Researcher: The site pairs a greasy, partly aromatic helical surface with a charged loop, so a binder must cover nonpolar side chains while satisfying polar neighbours. The target is a phage gp6-like head-tail connector protein from Bacteroidales.

Target sequence: MELYVSVEALKAHLNVDYDNDDDYLESLSATAQASIEKYIQRPLSDCEKGGELNPMLIHAIKILAGGFYANREPVAYANAQPLPYTLDYLVRPFIKYT

Starting minibinder, 64 residues: MSEYFEFALRFKEELREIKEDYDEYLRRIREEEGEDEEEEEEDEEALETVKELLELAYYLEERQ

The predicted pose of the binder on its target:
Amino acid sequence: MELYVSVEALKAHLNVDYDNDDDYLESLSATAQASIEKYIQRPLSDCEKGGELNPMLIHAIKILAGGFYANREPVAYANAQPLPYTLDYLVRPFIKYT
Amino acid sequence: MSEYFEFALRFKEELREIKEDYDEYLRRIREEEGEDEEEEEEDEEALETVKELLELAYYLEERQ
């Protein structure tokens, strides 16, 4: 699976030193990507310039996945949740109005 | 308390990193490609939001 925020990057963000949670973190990173894409109503690839995703969205993924991890939320439950209230302030400018 | 205030304080360091990364990103994009009008408005709104949250975070810290 191709992720904008790798497991290694997410572990660095969360200060995680061991590998036991790698599969879980991979799923959370993918879930965070999907949740943000759903909120802004366009694929994250639309927000790439020069082959690089907008840094706001990179950090939004880290914050969202980090929140899931801190709460030890099951992936299925994380998939069902809307974006946290304050995180939407960061990603709101990227919404596609149709 | 306002979730907006709590977010600004809790994520102050992340917001600083976002601001730094975003400034660098825009510098590179404008040198290599430039931006159209819609892209410029999008980036301006996003940066303004980050700047406002950082200013709030510093203001709230000053009052601790």
């Amino acid at each position: 699976m191709e992720l904008y925020v790798s497991v290694e990057a997410l572990k660095a963000h969360l200060n995680v030193d061991y590998d036991n949670d790698d599969d879980y973190l991979e799923s959370l990173s993918a879930t965070a990507q999907a949740s943000i894409e759903k909120y802004i109503q366009r694929p994250l690839s639309d927000c790439e310039k020069g082959g690089e995703l907008n840094p706001m969205l990179i950090h939004a993924i880290k914050i969202l996945a980090g929140g899931f991890y801190a709460n030890r939320e099951p992936v299925a439950y994380a998939n069902a949740q809307p974006l946290p209230y304050t995180l939407d302030y960061l990603v709101r400018p990227f919404i596609k109005y149709t | 308390m306002s979730e907006y205030f709590e977010f600004a304080l809790r994520f102050k360091e992340e917001l600083r990193e976002i601001k730094e990364d975003y400034d660098e990103y825009l510098r590179r994009i404008r040198e290599e490609e430039g931006e159209d009008e819609e892209e410029e408005e999008e980036d301006e709104e996003a940066l303004e939001t980050v700047k406002e949250l950082l200013e709030l975070a510093y203001y709230l810290e000053e009052r601790q």

Modeller: Every structure and outcome here is a computational prediction, and none comes from an assay. Two binder helices lie across the site, and each round is compared with the incumbent, the best design so far.

Researcher: Consider E14I, in the binder's first helix. Does it raise, lower or preserve predicted binding?

Modeller: Lowers it sharply. Glu14 hydrogen-bonds to target His59 and rests against it and Ile63, whereas isoleucine only grazes Ile63. A wholly nonpolar side chain may be a poor neighbour for that histidine.

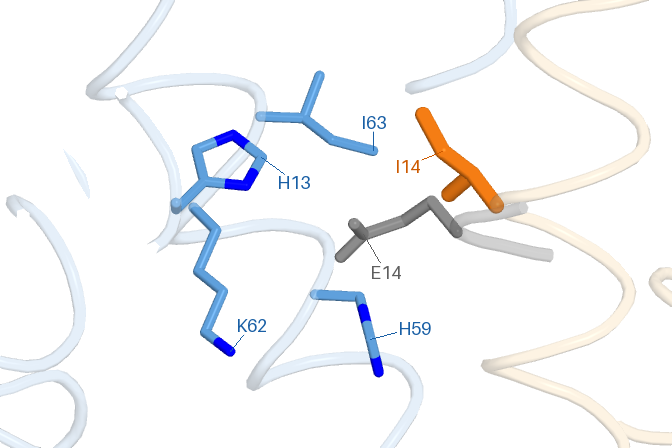
E14I near target His59 and Ile63, with the old side chain gray, the new one orange and target residues blue. Only one of the repeated predictions is pictured each time, with dashes for its possible hydrogen bonds; only those that persist from model to model count as bonds in the text.

Researcher: Would the binder be expected to bind better or worse after Y4I, earlier in that helix?

Modeller: Neither, it should be similar. Isoleucine keeps the tyrosine's contact with target Tyr89 and adds Thr86, so the ring seems dispensable. The starting design remains the incumbent.

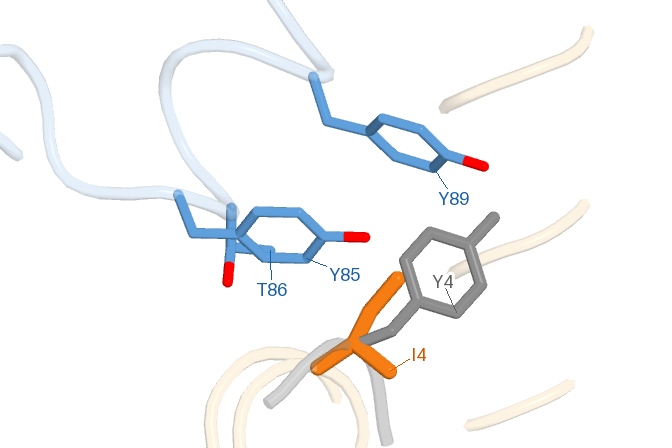
Y4I beside target Thr86 and Tyr89.

Researcher: Is A46I, in the second helix, predicted to strengthen or weaken binding?

Modeller: To weaken it. Ala46 sits against target Pro93 and Phe94, and isoleucine also reaches Met56. But binder Tyr22 loses Met56, and Glu45 loses Pro93, which suggests the added bulk displaces its neighbours.

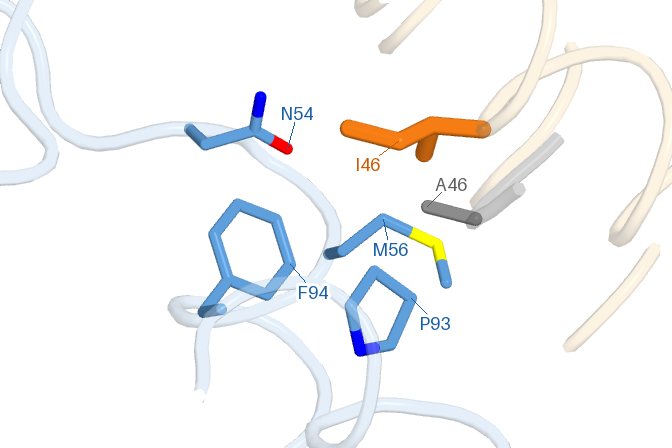
A46I among target Met56, Pro93 and Phe94.

Researcher: Is the F7E variant a stronger or weaker binder than the incumbent?

Modeller: Weaker, as modelled. In the first helix, Phe7 covers target Thr86 and Leu90. Glutamate hydrogen-bonds to Thr86 and to the backbone there and at Tyr85, but gives up Leu90. Those bonds probably cannot repay the lost nonpolar burial.

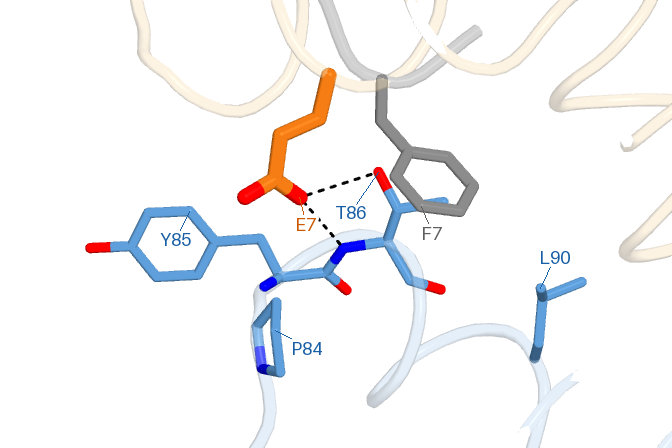
F7E near target Tyr85, Thr86 and Leu90.

Researcher: I'm deciding whether to order L15H. Should it bind better or worse?

Modeller: Much worse, by prediction, and no reliable bound arrangement emerges. Leu15 only brushes target Leu90, so direct contacts explain little. A polar ring might disturb the packing between the binder's helices.

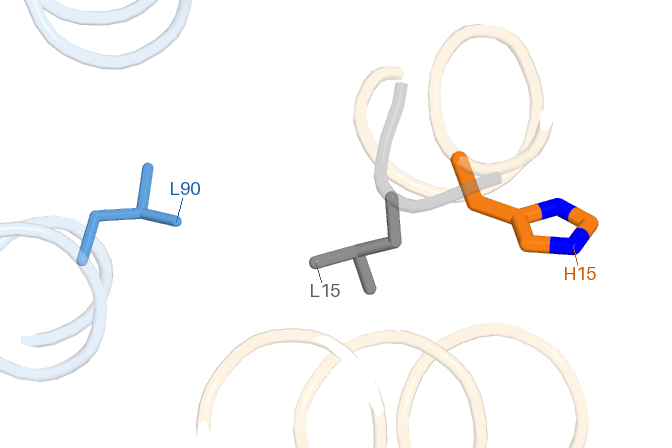
L15H beside target Leu90.

Researcher: Describe the predicted binding consequence of D21T.

Modeller: None. Midway along the first helix, threonine keeps the aspartate's contact with target Pro55 but drops its hydrogen bond to His59. Binder Glu17 now touches that histidine and may compensate. The incumbent stays.

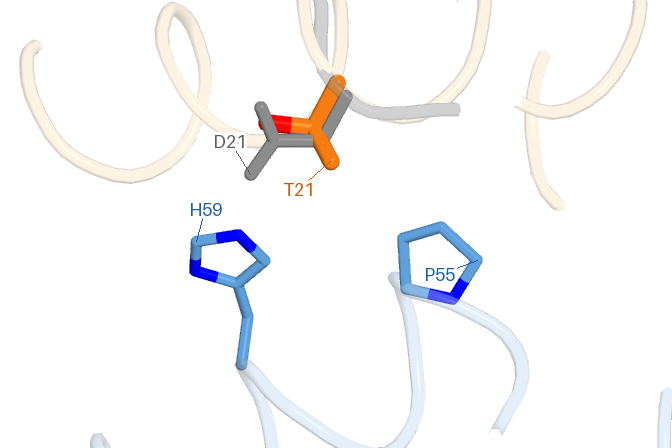
D21T beside target Pro55 and His59.

Researcher: Consider E42I, in the second helix. Is binding predicted to rise, fall or hold?

Modeller: To rise. Binder Glu42 forms a salt bridge with target Arg42 and touches Phe94. Isoleucine gives up the bridge and covers both Pro93 and Phe94. Burying that patch is plausibly worth more than an ion pair competing with water. Meanwhile, binder Glu39 replaces Glu35 and Asp43 as the salt-bridge partner of target Lys49. E42I joins the incumbent.

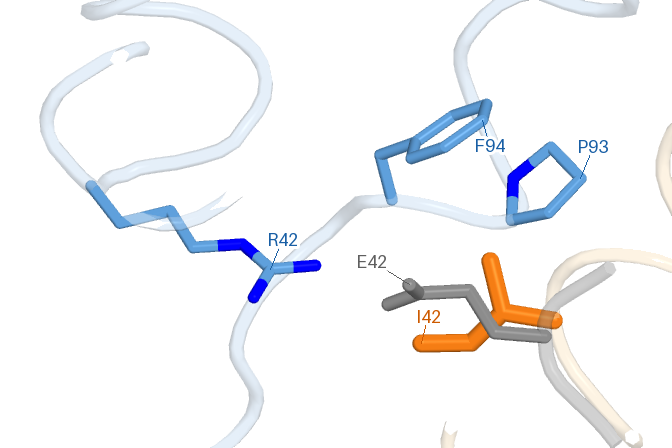
E42I among target Arg42, Pro93 and Phe94.

Researcher: Would it bind better or worse after V50A, farther along that helix?

Modeller: Far worse, the prediction says. Alanine still touches target Met56, as valine does, but the binder shifts, its Phe7 leaving target Leu90 and its Asp43 losing a hydrogen bond to Asn54. Valine's bulk may help seat the helices.

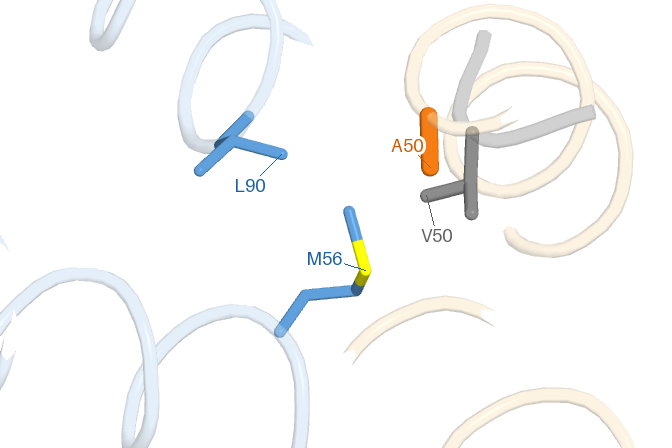
V50A near target Met56 and Leu90.

Researcher: Are F7L, E39Y and D43T together predicted to strengthen or weaken binding?

Modeller: To weaken it greatly. Leu7 keeps target Thr86 and gains Tyr89, but loses Tyr85 and Leu90. In the second helix, Tyr39 trades the salt bridge to target Lys49 for hydrogen bonds to Asn54 and the Cys47 backbone, while Thr43 preserves the aspartate's bond to Asn54. The lost ring or ion pair could be responsible, but the substitutions cannot be separated.

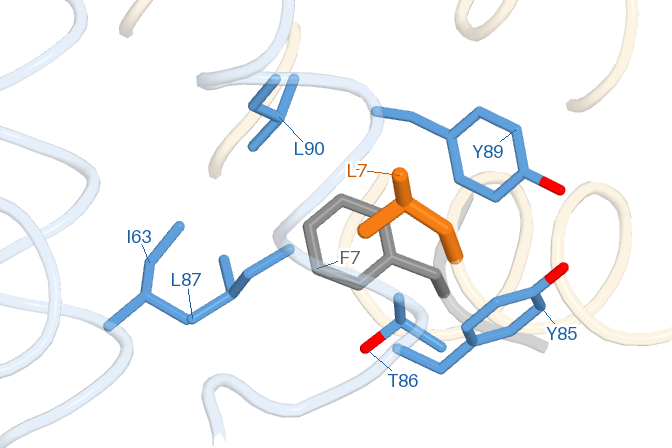
F7L among target Tyr85, Thr86, Tyr89 and Leu90.

Researcher: Is the E45S variant stronger or weaker than the incumbent?

Modeller: About on par in predicted binding, so it is not kept. Serine touches target Pro93 from the second helix, as glutamate does, suggesting that neither length nor charge matters much here.

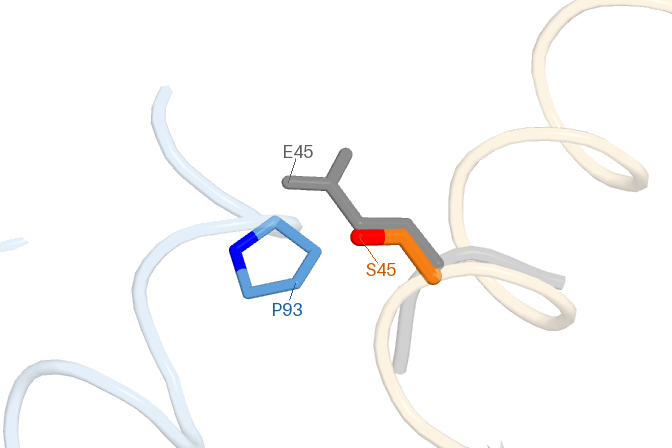
E45S beside target Pro93.

Researcher: Suppose I order F11L, D21K and R28K together, all in the first helix. Better or worse?

Modeller: Worse; predicted binding drops steeply. In the incumbent, Phe11 rests against target Ile63, Asp21 hydrogen-bonds to His59, and Arg28 pairs with target Glu52. The variant has no trustworthy placement, so its contacts are unknown and no single substitution can be blamed.

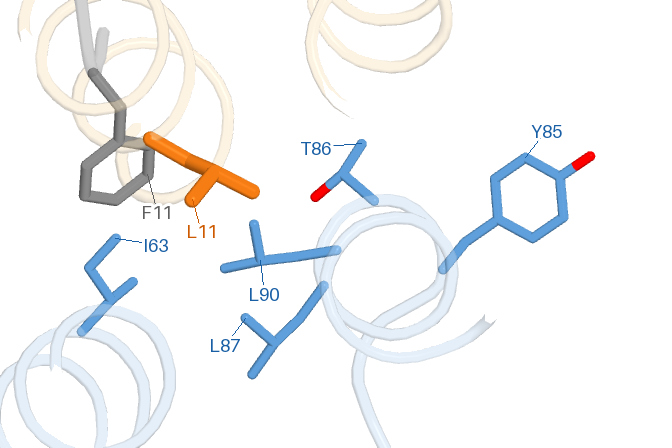
F11L near target Ile63, Thr86 and Leu90.

Researcher: What is the predicted effect of E3R, near the binder's amino terminus?

Modeller: None. Glu3 skims target Tyr85 and Thr86, while arginine lies against Tyr85. This edge of the interface seems indifferent to the charge reversal, and the incumbent stands.

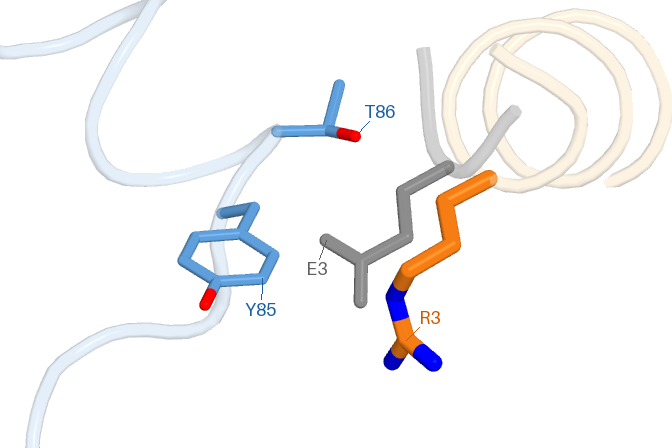
E3R beside target Tyr85 and Thr86.

Researcher: Consider E14T, T49A and E52N together. Do they raise, lower or preserve predicted binding?

Modeller: They raise it, and all are carried forward. Glu14 by now touches only target Ile63, a contact threonine keeps while remaining polar. In the second helix, Ala49 retains the threonine's contact with target Tyr89 and adds Leu90. Binder Glu52 has no steady partner, but Asn52 hydrogen-bonds to Tyr89. Binder Leu53 also reaches that ring, while Val50 leaves target Met56. A closer fit around Tyr89 is plausible, though the credit belongs to the group.

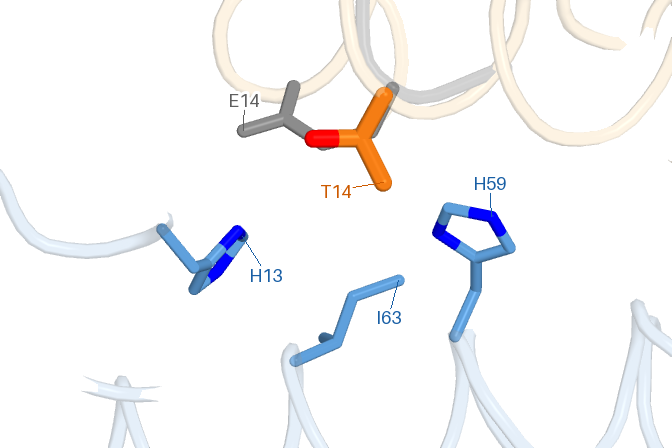
E14T near target His13, His59 and Ile63.

Researcher: Would the binder bind better or worse after Y4M?

Modeller: Better, by prediction, and Met4 enters the incumbent. Tyr4 lies against target Thr86 and Tyr89, while methionine makes only glancing contact with them. The contacts do not explain the gain.

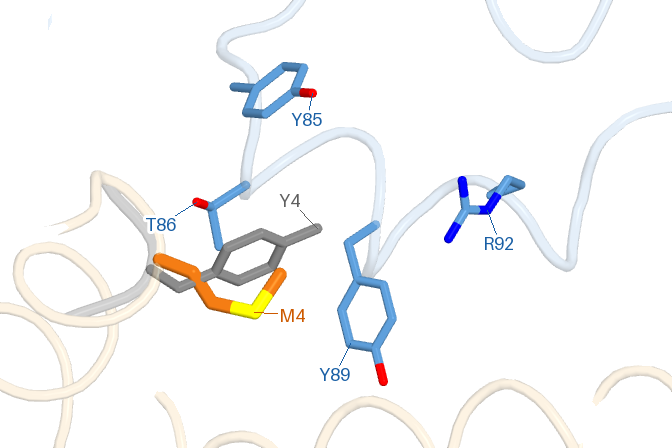
Y4M near target Thr86 and Tyr89.

Researcher: Is Y25W, in the first helix, predicted to strengthen or weaken binding?

Modeller: To weaken it severely. Tryptophan keeps the tyrosine's contacts with target Lys49, Asn54 and Pro55 and adds target Glu52. However, binder Tyr22 loses its hydrogen bond to Asn54, and Glu33 loses its bond to the target's Gly50 backbone. The larger ring probably crowds this loop.

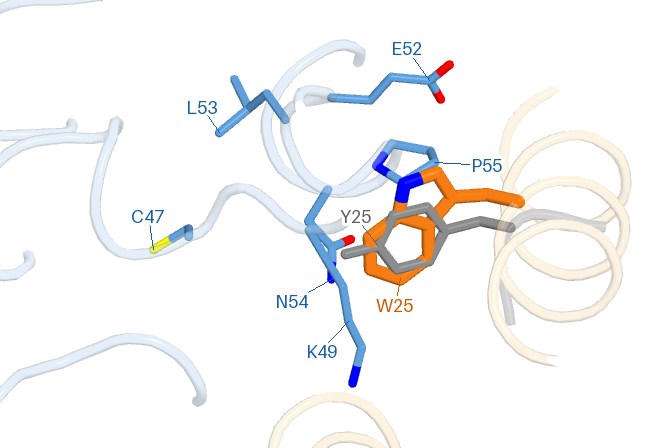
Y25W among target Lys49, Glu52, Asn54 and Pro55.

Researcher: Is the F7I variant stronger or weaker than the incumbent?

Modeller: Far weaker, as computed. Phe7 now spans target Ile63, Thr86 and Leu90, whereas isoleucine reaches only Thr86. Being nonpolar seems insufficient without the ring's reach, and every replacement tried here loses Leu90.

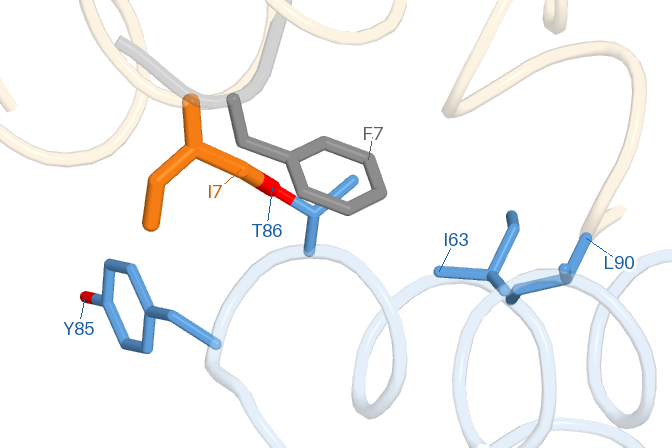
F7I among target Ile63, Thr86 and Leu90.

Researcher: Which design comes out best overall?

Modeller: The one carrying Y4M, E14T, E42I, T49A and E52N. It is predicted to bind far better than the start, with a confidently modelled interface.

Final sequence: MSEMFEFALRFKETLREIKEDYDEYLRRIREEEGEDEEEEEIDEEALEAVKNLLELAYYLEERQ

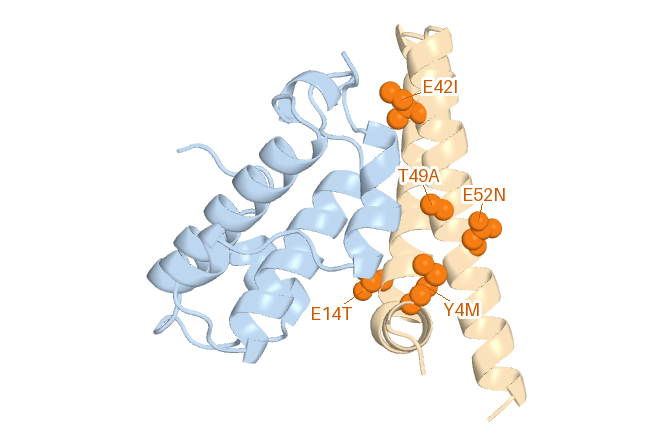
The final complex, with the target pale blue, the binder pale orange and side chains that differ from the start as orange spheres.

Researcher: So what does this target want from a binder?

Modeller: The predictions favor nonpolar cover of its helices: binder Phe7 across target Ile63, Thr86 and Leu90, and binder Ile42 with a small Ala46 over target Pro93 and Phe94. They favor keeping the binder's Leu15 and Val50, perhaps as support, and methionine at position 4. As a set, binder Thr14, Ala49 and Asn52 do well, the latter two meeting target Tyr89.

At the target's loop, the favored design has binder Tyr25 against Pro55, Tyr22 and Asp43 hydrogen-bonded to Asn54, and Arg28 and Glu39 paired with target Glu52 and Lys49. Binder positions 3, 21 and 45 appear more forgiving. The predictions argue against losing the ring at 7, isoleucine at 14, histidine at 15, shrinking 50, and extra bulk at 25 or 46, even where it adds contacts.